The starting design is a 63-residue minibinder that rests two helices against bacterial hemerythrin.

Target: MHRATEILQEEHQVIERGLAFLERVTRKLAQAESLEPERIAQLLQFFGEFADRCHHGKEEGILFPELERRGIPVEGGPIGVMLMEHEMGRGFIRQMRQCAADLSKEEARRSFREAAYSYISLLRAHIEKEDTVLFPMADGVLDTEGHKKLVERFDQHEKEEIGEGAHLRLLGLLSELEKTLAGKGGEDGEPF

Starting design: SVSPEEQEAANMFRRVLKAIRENPPDISDEEIRKLFRKFLKMMLGYEVPDELFEELLEEVLRS

In silico complex, binder last:
């Protein structure tokens, strides 16, 4: 049986793949390379659905309230920091979506890149703090039965919020996006 | 000397540690030390110097 924290840590690995891909997209935009608007929209869909509605939704609606009931503080404490960072991330996604409406304009491309780098920096640091500070605290207050009950609620959340099979579909979406750029410049790198 | 922000972070960790100790199984002192250092960096945004860290850790562990 996987612990609830292990499930979330596995999802962090998928989010990190998305962040790495976003970083590649951002570098190509800085080099004036065009990318299909649909591919950018699909990447932003991945972040909005996988990272936010599914992953952060499980944290905000299920994990964090249970940790508070077990004595881990929210306001002024570690959970409050995580909640604030989730909201900041939502803000950067909104900015990227607005800019993506017209990436033919240099100003929109620059603003997209700025929001993307901010999002990448924020989420990488955020994941590190959850993996190395918050989730160890969670494991300290959750026994085996506590983890089991959270996992059952995670499964229900996924079905209700993004739909049955959506988790696998979003993984496939990310894999397909990764293929669209790997064959075009994978071994050449950016310094060429 | 300890800043108000550093003291508040230590006080917050004391509450976390109390919660952990009231749930089985407990964590070792070595694990507490490692967690507290990372917790302080998370809450403060910087790594506290070793002398200050040890002072705060002693306060947190005092029964």
């Amino acid at each position: 049986m996987h612990r609830a924290t292990e499930i979330l840590q596995e999802e962090h690995q998928v989010i990190e793949r998305g962040l790495a891909f976003l970083e590649r997209v951002t570098r190509k935009l800085a080099q004036a390379e065009s990318l299909e608007p649909e591919r950018i929209a699909q990447l932003l869909q991945f972040f909005g659905e996988f990272a936010d509605r599914c992953h952060h939704g499980k944290e905000e609606g299920i994990l964090f309230p249970e940790l508070e009931r077990r004595g881990i503080p929210v306001e002024g404490g570690p959970i409050g920091v995580m909640l604030m960072e989730h909201e900041m991330g939502r803000g950067f996604i909104r900015q990227m979506r607005q800019c993506a409406a017209d990436l033919s304009k240099e100003e929109a491309r620059r603003s997209f890149r700025e929001a993307a780098y901010s999002y990448i920096s924020l989420l990488r640091a955020h994941i590190e703090k959850e993996d190395t500070v918050l989730f160890p605290m969670a494991d300290g207050v959750l026994d085996t039965e506590g983890h089991k009950k959270l996992v059952e609620r995670f499964d229900q959340h996924e079905k209700e919020e993004i739909g049955e099979g959506a988790h696998l579909r979003l993984l496939g979406l990310l894999s397909e996006l990764e293929k669209t750029l790997a064959g075009k410049g994978g071994e050449d790198g950016e310094p060429f | 000397s300890v800043s108000p922000e550093e003291q508040e972070a230590a006080n917050m960790f004391r509450r976390v540690l109390k919660a952990i100790r009231e749930n089985p199984p407990d964590i070792s002192d070595e694990e507490i030390r490692k967690l507290f250092r990372k917790f302080l960096k998370m809450m403060l945004g910087y790594e506290v110097p070793d002398e200050l860290f040890e002072e705060l850790l002693e306060e947190v562990l005092r029964s």

The binder's first helix runs from the target's G71–G77 loop to its M137, G140 and V141. The second lays L35, F39, M42 and M43 over a largely nonpolar target surface that includes P78, V81, V133 and M137. Every structure and binding effect here is computed rather than measured. All substitutions are in the binder, and the starting design is the first lead.

## Positions 15, 35 and 39

What does R15G/L35M/F39M do? The modelled interface deteriorates sharply. Glycine only grazes the target's P73, where arginine packed, and both methionines miss the target's V133. Flexible chains may fill this surface less well than leucine and an aromatic ring, though no substitution is isolated.

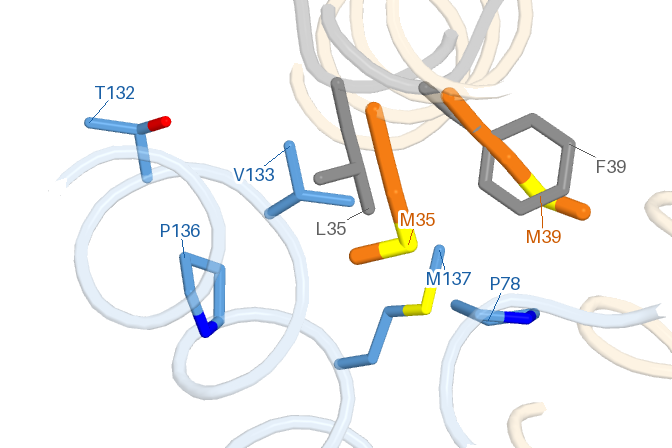
F39M and L35M near target P78, V133 and M137, with old side chains gray, new ones orange and target residues blue. The close-ups each come from a single predicted structure, whose polar contacts are dashed; only those that persist from model to model count as bonds in the text.

## Positions 15, 16 and 43

How does R15E/V16L/M43Q fare? It is much less likely to bind, by the model. The original residues met the target's P73, M137, G77 and V81, but the variant finds no reliable placement. Added polarity at nonpolar contacts is one possible cause.

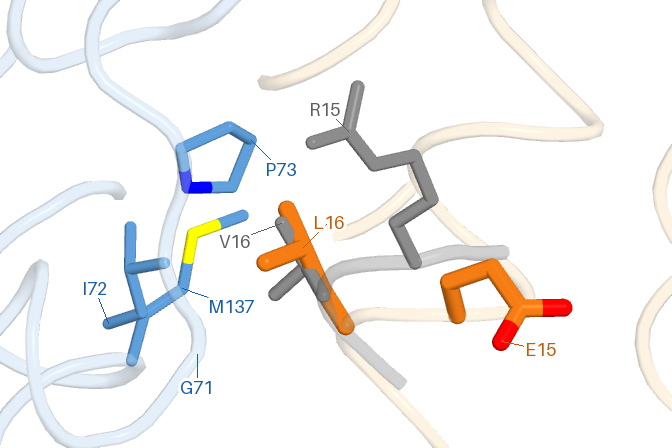
V16L and R15E near target G71, I72, P73 and M137.

## Position 13

And F13R on its own? It is predicted to be very harmful. Phenylalanine lay against the target's M137, and with arginine the model cannot settle on a pose. A charged group probably suits that greasy spot poorly.

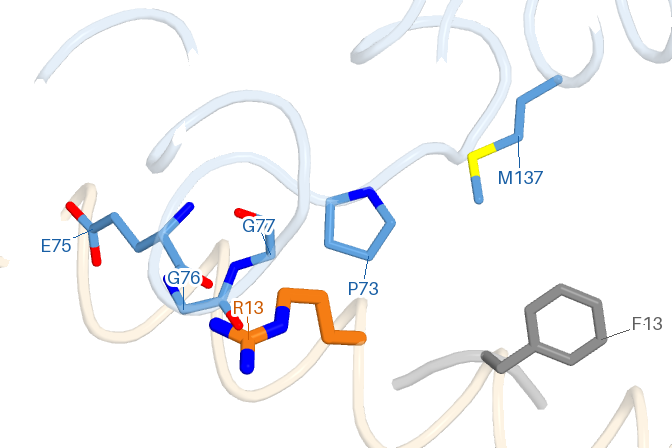
F13R laid onto the earlier pose, near target G77 and M137.

## Positions 20, 23 and 38

What about I20L/N23M/K38F? This is expected to hurt badly. The replaced residues touched the target's G140, V141 and T132 respectively. With no dependable pose for the variant, we cannot tell which change is responsible.

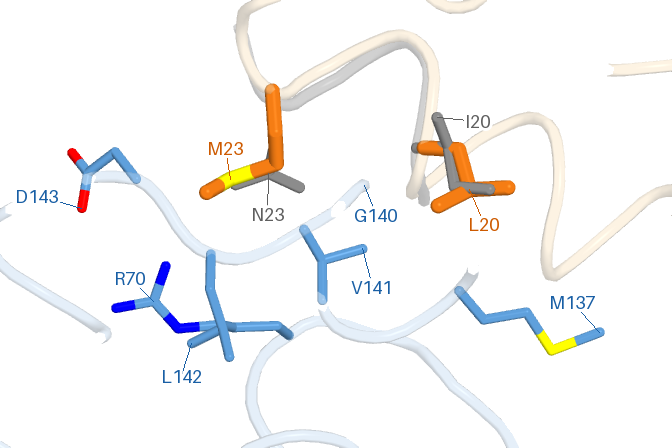
N23M and I20L laid onto the earlier pose, near target G140 and V141.

## Threonine at 35

What follows from L35T, in the second helix? It is predicted to weaken binding. Leucine packed against the target's V133 and M137, whereas threonine merely brushes T132, V133 and P136. It seems too short and polar to cover the patch.

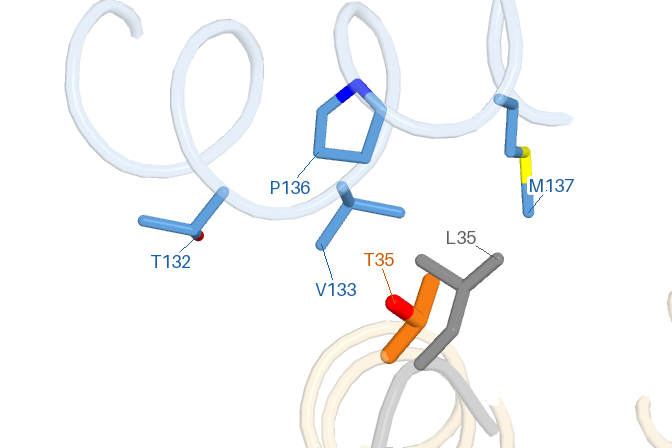
L35T near target T132, V133, P136 and M137.

## Tryptophan at 35

And L35W, at the same site? The modelled interface deteriorates greatly. Tryptophan keeps leucine's partners, adds the target's P136 and hydrogen-bonds to the backbone of its V133. Yet binder R15 and N23 lose their packing, suggesting that the bulky ring displaces the first helix.

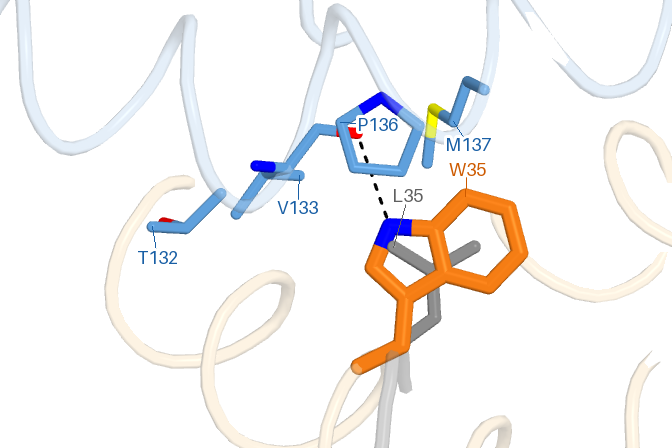
L35W near target V133, P136 and M137.

## Position 39

What happens with F39P? It is predicted to weaken binding severely. Phenylalanine spanned the target's P78, V133 and M137, and no convincing pose emerges with proline. Proline lacks both the broad ring and a backbone NH, so it probably disrupts packing and helix alike.

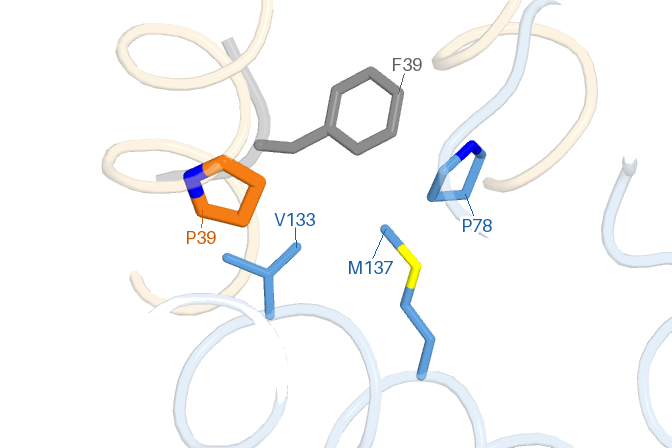
F39P laid onto the earlier pose, near target P78, V133 and M137.

## Tryptophan at 38

How does K38W compare? It is expected to hurt. Lysine rested on the target's T132, and tryptophan reaches E128 as well. The added contact does not explain the decline, though these polar neighbours may offer little to a large aromatic ring.

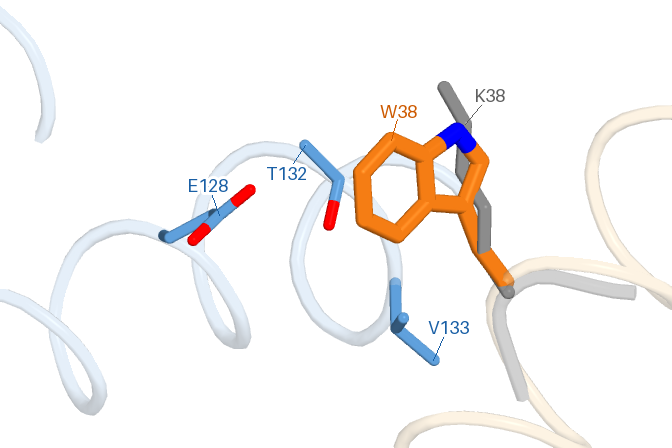
K38W near target E128, T132 and V133.

## Positions 20, 38 and 43

What comes of I20S/K38H/M43L? The design is far less likely to bind, by the model. Serine still meets the target's G140, histidine only skims T132 and V133, and leucine trades V81 for P78. Binder F13, R15 and N23 also lose packing, so the combination appears to loosen the first helix's hold.

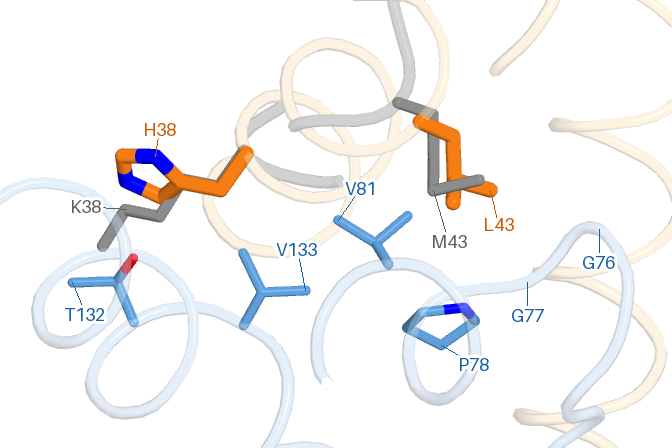
M43L and K38H near target G77, P78, V81 and T132.

## Position 12

What does M12F do in the first helix? It is predicted to be helpful, and this design becomes the current lead. Phenylalanine keeps methionine's contacts with the target's P73, G76 and G77 and adds P78, which binder M43 now reaches too. A flat ring plausibly suits prolines and the backbone that glycines leave exposed.

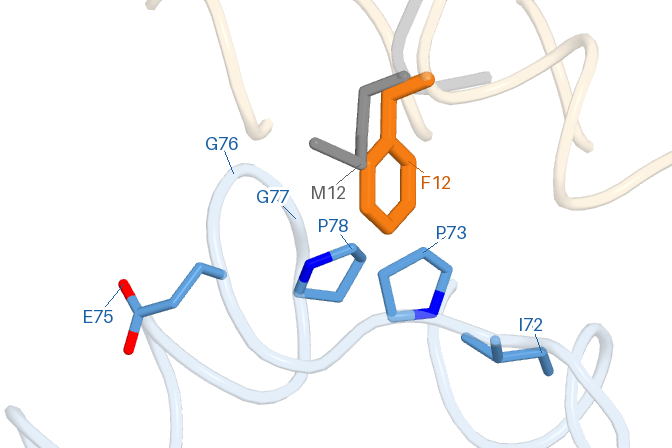
M12F near target P73, G76, G77 and P78.

## Position 49

What about P49E, in a binder loop? It is predicted to be harmless but brings no gain, so it is not kept. Neither residue holds a steady contact with the target, which probably explains the indifference.

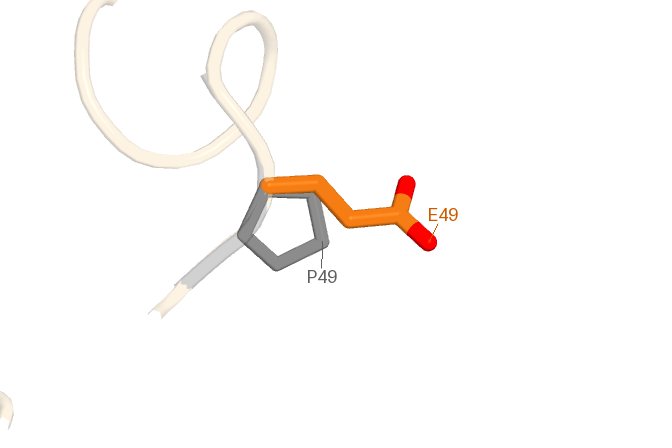
P49E, with no target residue close enough to draw.

## Aspartate at 38

How does K38D fare? The modelled interface improves, making this the current lead. Aspartate only grazes the target's T132 and V133, where lysine packed on T132, while binder P25 gains the target's L142. A short acid may suit the neighbourhood of the target's K129, but no salt bridge appears and the contacts leave the reason open.

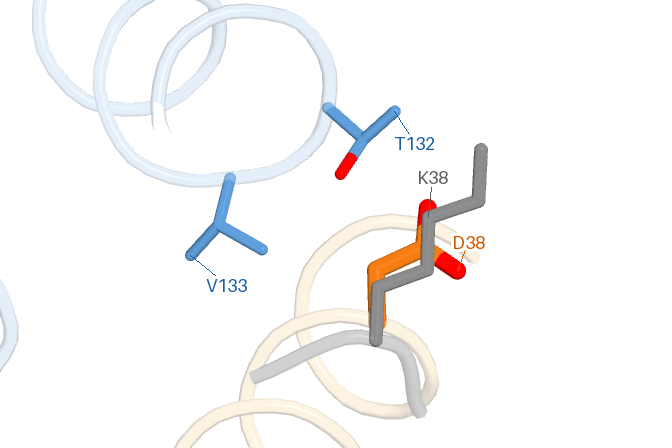
K38D near target T132 and V133.

## Position 14

And R14I? Predicted binding is essentially unchanged, and the current lead stays. Neither side chain engages the target steadily. A backbone hydrogen bond appears between binder P24 and target D143, without evident benefit.

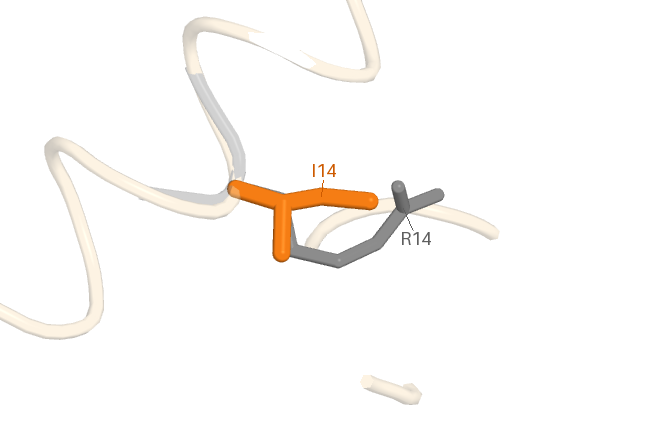
R14I, with no target residue near enough to show.

## Positions 8, 24 and 52

What results from E8R/P24Q/L52D? The combination is predicted to strengthen binding and becomes the current lead. Positions 8 and 52 have no steady target contact before or after. In the binder's loop, proline touched the target's D143, whereas glutamine hydrogen-bonds to the backbone of D139 and packs on G140.

Binder N23 moves its hydrogen bond from the target's R70 backbone to that of G140. Binder F13 and V16 pick up packing, while R15 and P25 lose some. Amides suit exposed backbone, but the credit belongs to the three substitutions together.

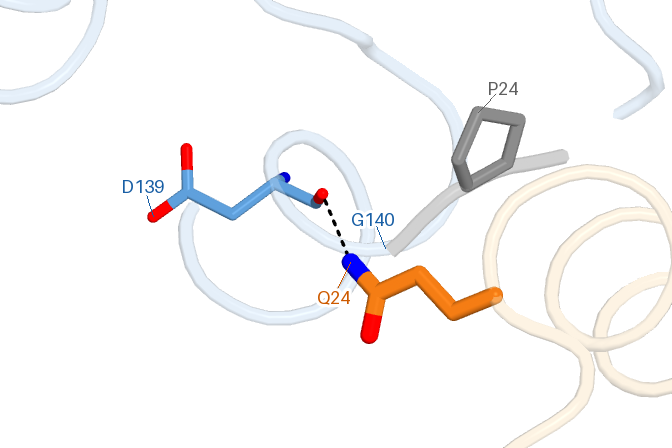
P24Q near target D139 and G140, with the old binder laid onto the new pose.

## Positions 12, 16 and 39

What does F12L/V16T/F39L bring? It is predicted to be very harmful. Leucine at 12 loses the target's G76 and G77, although leucine at 39 keeps its partners and threonine adds a hydrogen bond to the target's G71 backbone. Binder F13, A19 and Q24 lose packing. Losing both rings may matter, but their effects cannot be separated from threonine's.

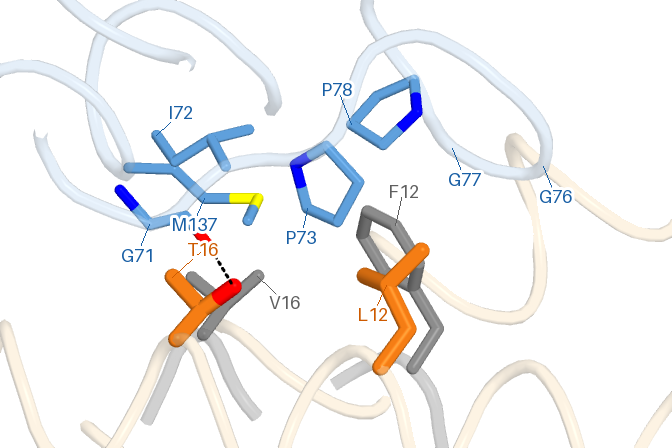
F12L and V16T near target G71, P73, G76 and G77.

## Positions 15, 16 and 43 revisited

How about R15K/V16L/M43K? It is expected to hurt considerably. Position 15 remains marginal, and leucine keeps valine's partners. Lysine at 43 exchanges packing on the target's G77, P78 and V81 for a hydrogen bond to its G76 backbone, and binder F13 and L35 leave the target's M137. Charge at 43 is a plausible but unisolated cause.

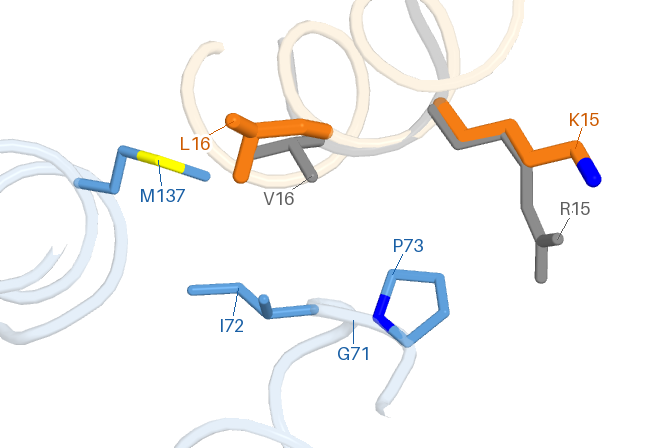
V16L and R15K near target G71, I72, P73 and M137.

## What the target wants

The best design carries E8R/M12F/P24Q/K38D/L52D. It is much more likely to bind than the start, by the model, and its predicted interface is confident.

Final design: SVSPEEQRAANFFRRVLKAIRENQPDISDEEIRKLFRDFLKMMLGYEVPDEDFEELLEEVLRS

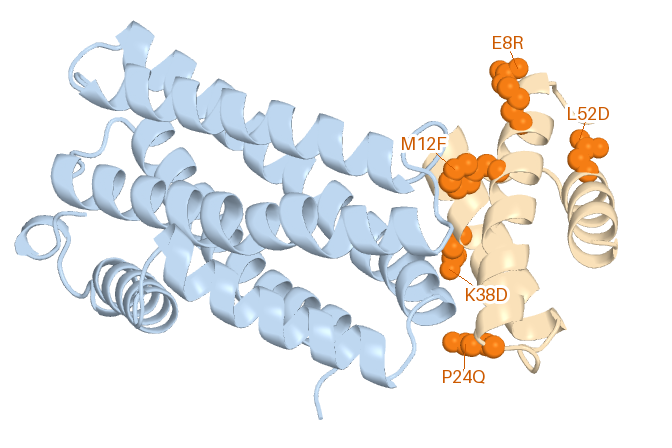
The final complex, with the target pale blue, the binder pale orange and side chains that differ from the start as orange spheres.

The predictions favor a nonpolar centre. Binder F13, V16, L35 and F39 gather around the target's M137, while F39, M42 and M43 cover its P78, with both methionines reaching V81. Position 12 prefers an aromatic ring over the target's P73–P78 stretch, and 35 prefers leucine to threonine or tryptophan.

At the edge, the predictions favor polar side chains: aspartate at 38 and, less certainly, the amides of N23 and Q24 against the target's backbone at D139, G140 and L142. Binder positions 14 and 49 tolerate the changes tried.

They argue against arginine at 13, proline at 39 and tryptophan at 35 or 38. Polar residues at 43 also look unfavorable, though they were tried only in combination. Above all, the predictions favor preserving the packing of both helices over gaining a lone hydrogen bond.